Designing a minibinder against an oxidoreductase from Opitutae

The target was an oxidoreductase from Opitutae.

Target sequence: MKILITGASSGIGAATAVHFAEQGWQVTIAGRDRERLEGVYTSLRGSGHELVCGDILDWAEDPKSMPQFGALNAMVWSAGCCRLAAGMLLRAPLLERTLKTNLVAPMVVTSHLYRTKQLVDGARVVWLGSQSAHDAGEGFSMYAASKGGLSAAARVLAKEFSQRKVALHCVEPATVNTPMTKALIEDFPELPKKLDHKIIEVDEVVSEVARLISSSIRP

Starting minibinder sequence: SNEEYIEAFLKKIRKYLDDVDADEYLEDAREALREWVKKNGLDLDDPEDRKKYEEFRLNFVPIQ

This is the structural model for those sequences.
Amino acid sequence: MKILITGASSGIGAATAVHFAEQGWQVTIAGRDRERLEGVYTSLRGSGHELVCGDILDWAEDPKSMPQFGALNAMVWSAGCCRLAAGMLLRAPLLERTLKTNLVAPMVVTSHLYRTKQLVDGARVVWLGSQSAHDAGEGFSMYAASKGGLSAAARVLAKEFSQRKVALHCVEPATVNTPMTKALIEDFPELPKKLDHKIIEVDEVVSEVARLISSSIRP
Amino acid sequence: SNEEYIEAFLKKIRKYLDDVDADEYLEDAREALREWVKKNGLDLDDPEDRKKYEEFRLNFVPIQ
């Protein structure tokens, strides 16, 4: 079984990669930071794993520039960003970059892998969305727009991709207690009061992703 | 000065930003913080005004 994980250099993506390697999958990890990816790669149990250092925005602009990943039984799109801005001070460049990273890239790359059959029939795709798609506080308008669009796109594409029995799920966690989140809270102790959602642990998200991917009974 | 508080905050959040996006994000945040402080007539050397600013600036802390 082969799985591709984007955003795999840290956080949810890294933890998901470790989990699937422990389950005996061949894991391809992808991200922009080669040093962090190499760290994750060396921690993966088993053999046959791959590391792809690349920029997902380049892949979104020119999907043909992506390497061939081979026959993928699953994909997890974990790459993303969150930027806050007061609504009265929104600016197009930051909004556009947020949308490109969180919405355009996962849609275009997934579409390409589906069309080129790199996602095999019956493959399982998970996009990391957010509870902020539906229930976000002040300052989250760009992030909420991007994750709301991702959720909406997933509902439509799930119907279309079912023609080849490819499942597409958009998982919508609350704030996840990654090492970056822990560091932010240490630097800004008032930050938890601003978060509209409870903070949940990385393992909770990884368990849900694993359930959606590993529970495939194909008849 | 107001600028000193704003620049100290921007320096603190930079370590949480992707290098590719950092300069654009920090410039947008700087502009927004300047405008908000000016609009509200705040003097950040005043502890009460600084509390208001410290709450508002959380809107610019990057989150995973």
């Amino acid at each position: 079984m082969k799985i591709l994980i984007t955003g795999a250099s840290s956080g949810i993506g890294a933890a998901t990669a470790v989990h699937f390697a422990e389950q005996g999958w061949q894991v391809t990890i992808a991200g922009r930071d080669r040093e962090r990816l190499e760290g994750v790669y060396t921690s993966l149990r088993g053999s046959g794993h791959e590391l792809v250092c690349g920029d997902i925005l380049d892949w979104a602009e020119d999907p043909k520039s992506m390497p061939q990943f081979g026959a993928l039984n699953a994909m997890v799109w974990s790459a993303g960003c969150c930027r806050l801005a007061a609504g009265m001070l929104l600016r197009a460049p930051l909004l556009e970059r947020t949308l490109k990273t969180n919405l355009v890239a996962p849609m275009v790359v997934t579409s390409h892998l589906y069309r080129t059959k790199q996602l095999v029939d019956g493959a399982r795709v998970v996009w990391l969305g957010s509870q902020s798609a539906h229930d976000a506080g002040e300052g989250f308008s760009m992030y909420a727009a991007s994750k709301g669009g991702l959720s909406a796109a997933a509902r439509v594409l799930a119907k279309e991709f079912s023609q080849r029995k490819v499942a597409l799920h958009c998982v919508e966690p609350a704030t996840v207690n990654t090492p970056m989140t822990k560091a932010l809270i240490e630097d800004f102790p008032e930050l938890p009061k601003k978060l509209d959602h409870k903070i949940i642990e990385v393992d909770e998200v990884v368990s849900e992703v694993a359930r959606l991917i590993s529970s495939s009974i194909r008849p | 000065s107001n600028e000193e508080y704003i620049e100290a905050f921007l320096k603190k959040i930079r370590k949480y930003l992707d290098d590719v996006d950092a300069d654009e994000y920090l410039e947008d945040a700087r502009e927004a913080l300047r405008e908000w402080v000016k609009k509200n007539g705040l003097d950040l050397d005043d502890p009460e005004d600084r509390k208001k600013y410290e709450e508002f600036r959380l809107n610019f802390v990057p989150i995973q």

Every structure and every verdict on binding here came from computation, and none from experiment.

Variant 1. The first mutation took phenylalanine 60, in the binder's third helix, to tyrosine, and the design ranked higher. Phe60 had only grazed Leu84 and Ala85 in a loop of the target. Tyr60 packed against Ala85 and Ala86 and made a hydrogen bond to the Ala86 backbone. Tyrosine keeps the aromatic ring and adds a hydroxyl, which plausibly suited a loop offering small side chains and accessible backbone. Elsewhere, the binder's Tyr25 gained a hydrogen bond to the backbone of target Leu84, while its Glu31 lost a salt bridge to target Arg91. This variant became the incumbent.

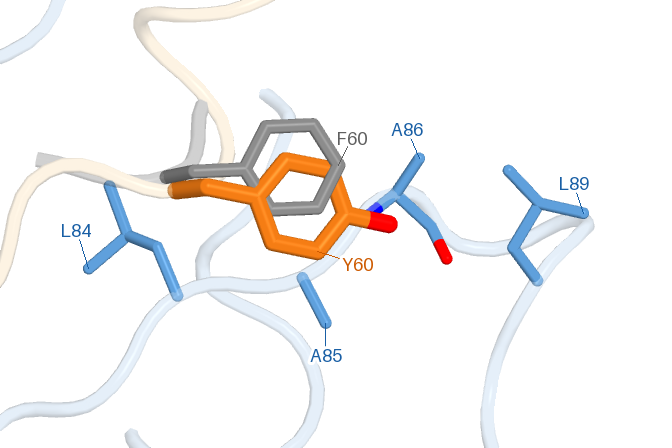
Phenylalanine 60 to tyrosine beside target Leu84, Ala85, Ala86 and Leu89, with the old side chain in gray, the new one in orange and target residues in blue. These views use one predicted model apiece and draw its polar contacts as dashes; a bond that most other predictions lack is treated as absent in the text.

Variant 2. Alanine 32, in the second helix, went to serine, and tyrosine 60 went back to phenylalanine. The ranking was essentially unchanged. Phe60 gave up the close packing and the hydrogen bond to target Ala86. Ser32 kept alanine's contact with target Leu89 and added a hydrogen bond to Arg91. A gain at one site may have offset a loss at the other, but the paired mutations could not establish that. The incumbent stayed.

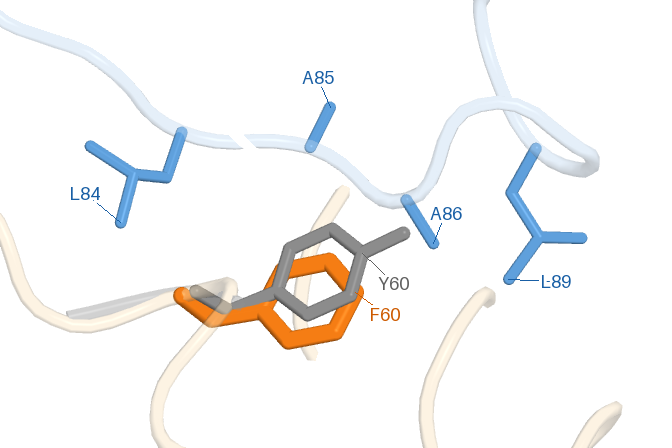
Tyrosine 60 to phenylalanine, with target Leu84, Ala85, Ala86 and Leu89.

Variant 3. With tyrosine 60 changed to valine, predicted binding was weaker. Val60 only brushed target Leu84, and the tyrosine's packing on Ala85 and Ala86 disappeared along with its hydrogen bond. The neighboring binder residues Leu58 and Asn59 also lost their packing on target Phe188 and Ala86, respectively. A short, branched side chain probably could not reach across to the loop.

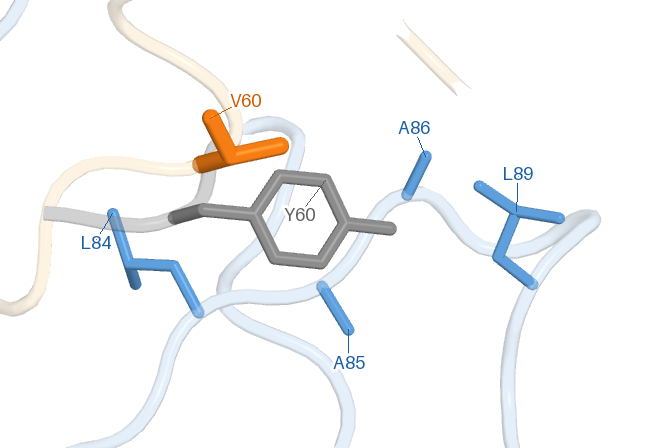
Tyrosine 60 to valine, with target Leu84, Ala85, Ala86 and Leu89.

Variant 4. Aspartate 21 to arginine, combined with alanine 32 to valine, was disfavored by the calculation. Asp21, in the loop after the binder's first helix, had formed a salt bridge with target Arg97. Arg21 still lay against that residue, but now set one positive charge beside another. Val32 packed on target Leu89 as alanine had. Charge repulsion was the likelier culprit, although this variant alone could not separate the mutations.

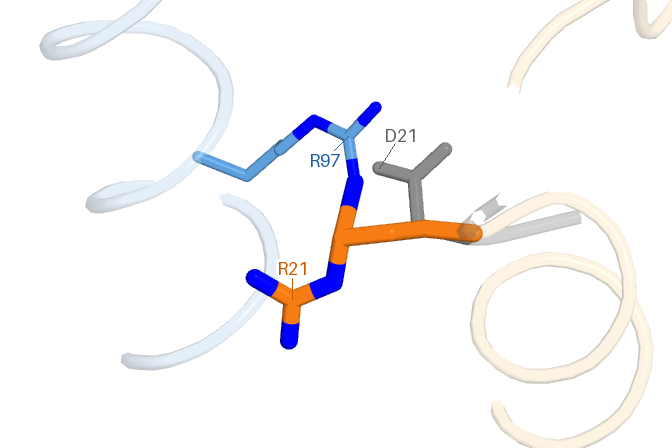
Aspartate 21 to arginine, with target Arg97.

Variant 5. Next came tyrosine 16 to tryptophan and aspartate 18 to alanine, and the design ranked lower. No reliable bound structure emerged, so only the old contacts could be read. Tyr16, in the first helix, had rested on Met180, Ala183, Leu184 and Asp187 of a target helix, with hydrogen bonds to Asp187 and the Ala183 backbone. Asp18 had been only marginally in contact with target Arg32. Tryptophan is bulkier and lacks the hydroxyl, so it may have fitted poorly, but removing the aspartate could also have mattered.

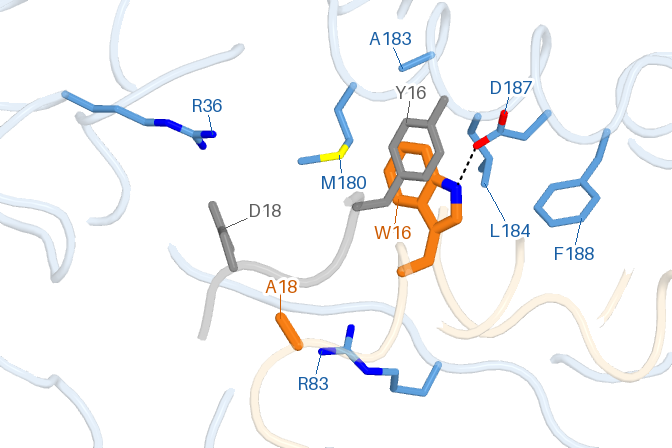
Tyrosine 16 to tryptophan and aspartate 18 to alanine, with target residues including Arg83, Met180, Ala183, Leu184 and Asp187.

Variant 6. When isoleucine 13 became tryptophan and lysine 15 became histidine, the design ranked far lower. Again the calculation could not place the binder with confidence. In the incumbent, these first-helix residues had complementary roles: Ile13 packed on target Phe188, and Lys15 formed a salt bridge with target Asp187. A large indole might have crowded the former contact, and a shorter, mostly uncharged histidine would be a poor substitute in the latter. The blame could not be divided between them.

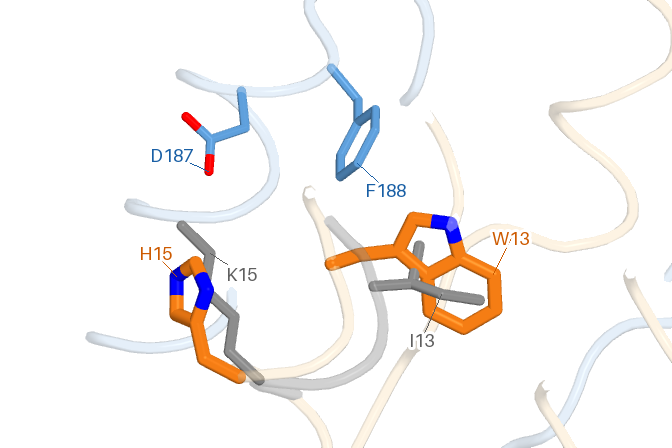
Isoleucine 13 to tryptophan and lysine 15 to histidine, with target Asp187 and Phe188.

Variant 7. Alanine 32 to valine, this time alone, left predicted binding about where it was. Either side chain packed on target Leu89. Some contacts elsewhere dropped away, including the hydrogen bond from binder Tyr25 to target Leu84, at no evident cost. The incumbent was retained, and valine's neutrality pointed to Arg21 as the main liability in variant 4.

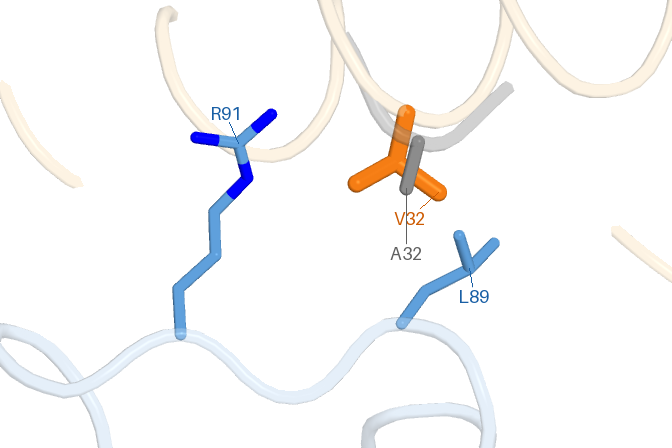
Alanine 32 to valine, with target Leu89 and Arg91.

Variant 8. The modelled interface deteriorated when tyrosine 60 was replaced by asparagine. Like valine, Asn60 made only glancing contact with target Leu84, and it reproduced neither the packing on Ala85 and Ala86 nor the backbone hydrogen bond. The binder's Glu31 recovered its salt bridge to target Arg91, but its Tyr25 lost contacts with Leu84 and Leu94. Polarity alone was evidently insufficient at position 60, where the reach and surface of a ring seemed to matter.

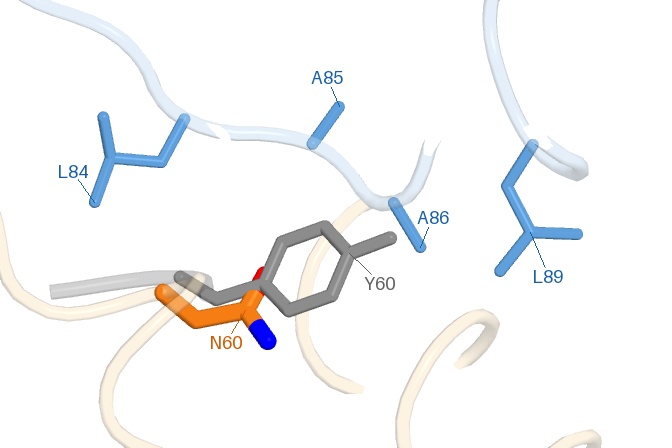
Tyrosine 60 to asparagine, with target Leu84, Ala85, Ala86 and Leu89.

Variant 9. Phenylalanine 56, in the third helix, was mutated to histidine, and the variant ranked lower. Phe56 had packed on target Ala86 and Leu89, whereas His56 held no lasting contact with the target. The binder's Leu17 and Tyr25 lost contacts as well. A smaller, more polar ring was presumably a poorer partner for these nonpolar side chains.

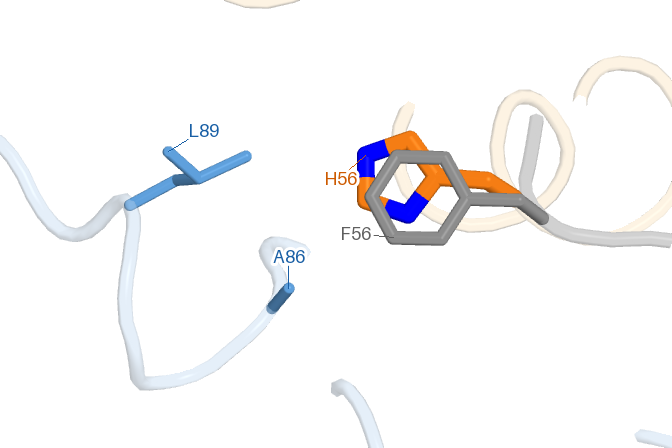
Phenylalanine 56 to histidine, with target Ala86 and Leu89.

Variant 10. Two mutations in the second helix, tyrosine 25 to histidine and aspartate 28 to serine, gave stronger predicted binding. His25 preserved the tyrosine's packing on target Arg83 and its hydrogen bond to the Leu84 backbone, but no longer touched Leu94. Ser28 exchanged the aspartate's salt bridge with Arg91 and packing on Leu94 for its own hydrogen bond to the Leu84 backbone. Meanwhile, binder Glu31 paired with target Arg91, and binder Leu58 gained packing on target Leu191. The smaller polar side chains may have let the helix settle against the target loop, though neither mutation was tested alone. Both were carried forward in the new incumbent.

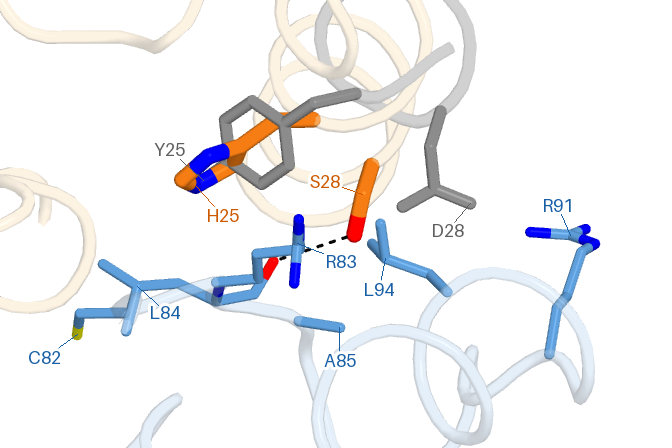
Tyrosine 25 to histidine and aspartate 28 to serine, with target residues including Arg83, Leu84, Arg91 and Leu94.

Variant 11. The calculation disfavored serine 28 to threonine together with glutamate 31 to aspartate. Thr28 packed on target Arg91 and Leu94 instead of bonding to the Leu84 backbone, and binder His25 lost its bond to that backbone too. Asp31, shorter than glutamate by a methylene, scarcely reached Arg91, and the salt bridge was gone. Both mutations were chemically conservative, yet either could have upset polar contacts that depend on precise distances.

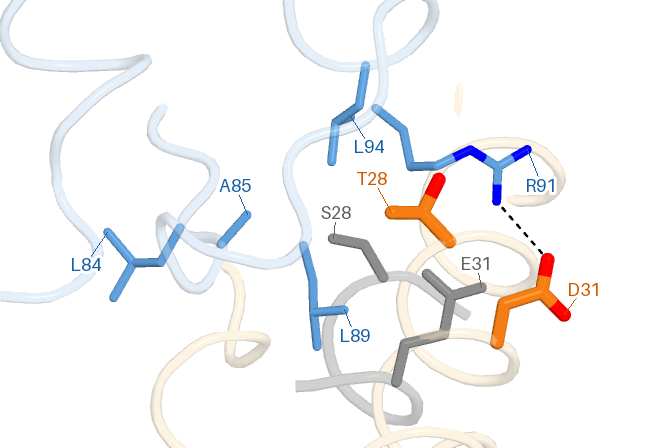
Serine 28 to threonine and glutamate 31 to aspartate, with target Leu84, Ala85, Leu89, Arg91 and Leu94.

Variant 12. Changing alanine 32 to leucine weakened predicted binding. Ala32 had only skimmed target Ala86 and Leu89, while Leu32 packed on both and on Ala85. However, binder His25 lost its hydrogen bond to target Leu84, and binder Asn59 came away from target Glu138. Serine and valine had appeared in level-ranking variants of an earlier incumbent, so leucine may have been large enough to push its neighbors out of position. More local packing did not guarantee a better modelled interface.

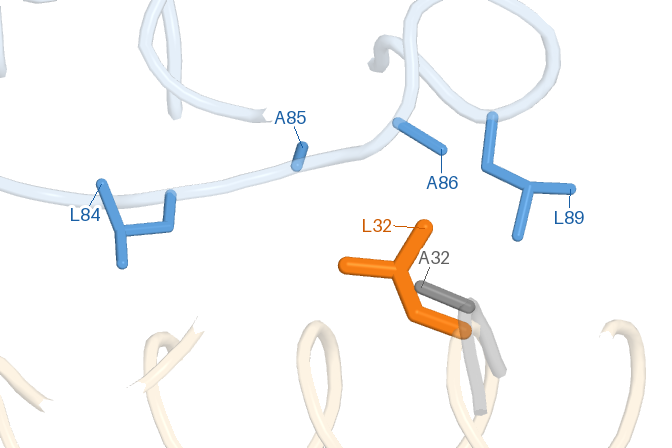
Alanine 32 to leucine, with target Leu84, Ala85, Ala86 and Leu89.

Variant 13. Aspartate 18 to serine, in the loop after the first helix, ranked lower. In this incumbent, Asp18 formed a salt bridge with target Arg32, and Ser18 found no stable partner. Nearby, binder Asp21 lost its salt bridge to target Arg97 and its packing on Arg83. The loop faced a cluster of target arginines, and removing a negative charge probably loosened its hold there.

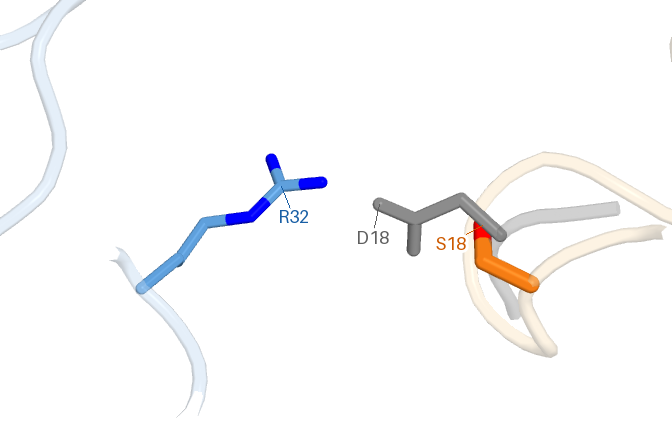
Aspartate 18 to serine, with target Arg32.

Variant 14. Glutamate 24 in the second helix and asparagine 59 in the third both became tyrosine, and the modelled interface deteriorated. Tyr24 packed on target Pro93 and Arg97, but gave up glutamate's salt bridge to Arg97 and its contacts with Leu94. Asn59 had touched target Glu138 and hydrogen-bonded to Lys194. Tyr59 spread over both, as well as Ala85, Ala86 and Gly139, and bonded to Glu138 instead. Binder Asp21 swapped its salt bridge with target Arg83 for one with Arg32, and His25 lost its backbone partner. The added aromatic surface apparently failed to repay the disturbed polar contacts, though neither mutation could be singled out.

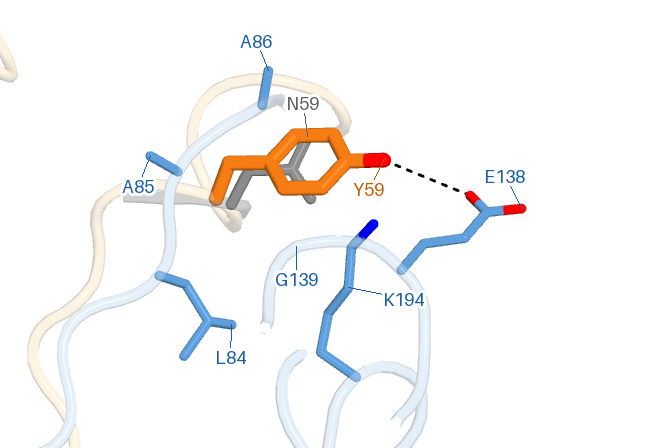
Asparagine 59 to tyrosine, with the old binder laid onto the new pose and target residues including Ala85, Ala86, Glu138, Gly139 and Lys194.

Variant 15. Alanine 29 to valine, in the second helix, was favored by the calculation. Ala29 had made no consistent contact with the target, and Val29 only just reached Leu84. Elsewhere, binder Asn59 gained packing on target Lys194. These small changes did not clearly explain the result, although valine may have improved packing within the binder. This variant became the incumbent.

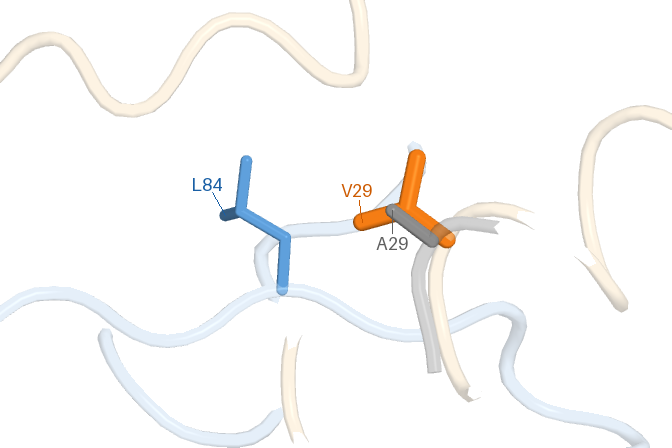
Alanine 29 to valine, with target Leu84.

Variant 16. Leucine 17 to phenylalanine, in the loop, and lysine 39 to glutamate, in the second helix, made no appreciable difference to the ranking. Neither position held a persistent contact with the target before or after, which probably explained why even a charge reversal was tolerated. Binder Pro62 gained packing on target Leu84, while binder Asn59 lost its packing on Lys194. The incumbent remained.

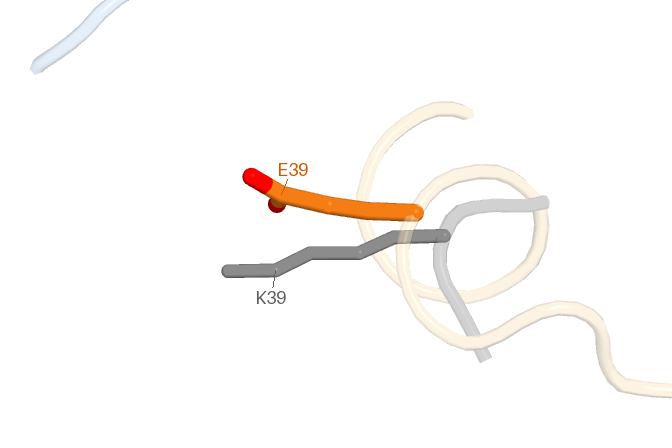
Lysine 39 to glutamate, with no target residue close enough to be drawn.

Variant 17. With tyrosine 16 changed to tryptophan and valine 61 to threonine, predicted binding was far weaker. There was no trustworthy model of the complex to inspect. Tyr16 had supplied packing and hydrogen bonds along the target helix from Met180 to Asp187. Val61, just past the binder's third helix, had packed on target Leu184, Phe188 and Leu191, a hydrophobic patch where threonine's hydroxyl would probably be unwelcome. Both variants containing Trp16 ranked lower, which cast suspicion on it, but each carried a second mutation.

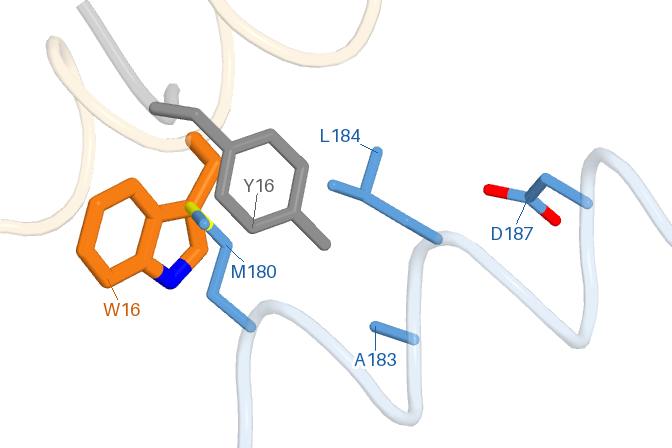
Tyrosine 16 to tryptophan, with target Met180, Ala183, Leu184 and Asp187.

The best design overall was variant 15, which ranked far higher than the start and had a confidently predicted interface. It carried tyrosine 25 to histidine, aspartate 28 to serine, alanine 29 to valine and phenylalanine 60 to tyrosine.

Final minibinder sequence: SNEEYIEAFLKKIRKYLDDVDADEHLESVREALREWVKKNGLDLDDPEDRKKYEEFRLNYVPIQ

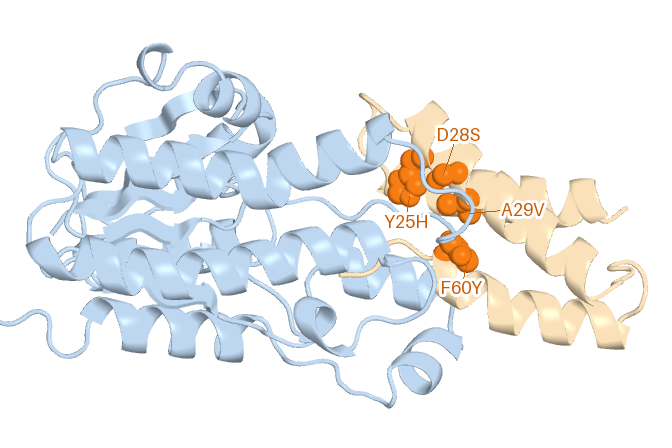
The whole final complex, with the target in pale blue, the binder in pale orange and the side chains that differ from the start as orange spheres.

What, then, did this target want? Around its Met180 to Leu191 stretch, the predictions favored keeping hydrophobic cover with well-placed polar partners. The binder's Phe9, Ile13, Leu58 and Val61 packed on target Phe188, and Val61 and Ile63 covered Leu184 and Leu191. Binder Lys12, Lys15 and Tyr16 engaged target Asp187. Variants that put tryptophan at position 13 or 16, always alongside another mutation, lost a credible bound structure.

Along the target loop from Leu84 to Leu89, the predictions favored an aromatic ring at binder position 60, preferably tyrosine, over valine or asparagine. In the final model, Tyr60 packed on target Leu84, Ala85 and Gly139 without its earlier hydrogen bond, so that bond was probably not its whole value. The calculation also preferred phenylalanine to histidine at binder position 56, valine to alanine at 29, and a residue smaller than leucine at 32. It favored the compact polar pair of His25 and Ser28, both bonded to the backbone of target Leu84.

Facing the target's arginines, the predictions favored acids: binder Asp18 and Asp21 toward Arg32, Arg83 and Arg97, and Glu31 toward Arg91. Variants that removed the charge at 18, reversed it at 21 or shortened the side chain at 31 ranked lower, although only position 18 was tested alone. Overall, the predictions favored matched charges and side chains sized to reach the target's backbone, and they disfavored bulk that added packing at the expense of existing polar contacts.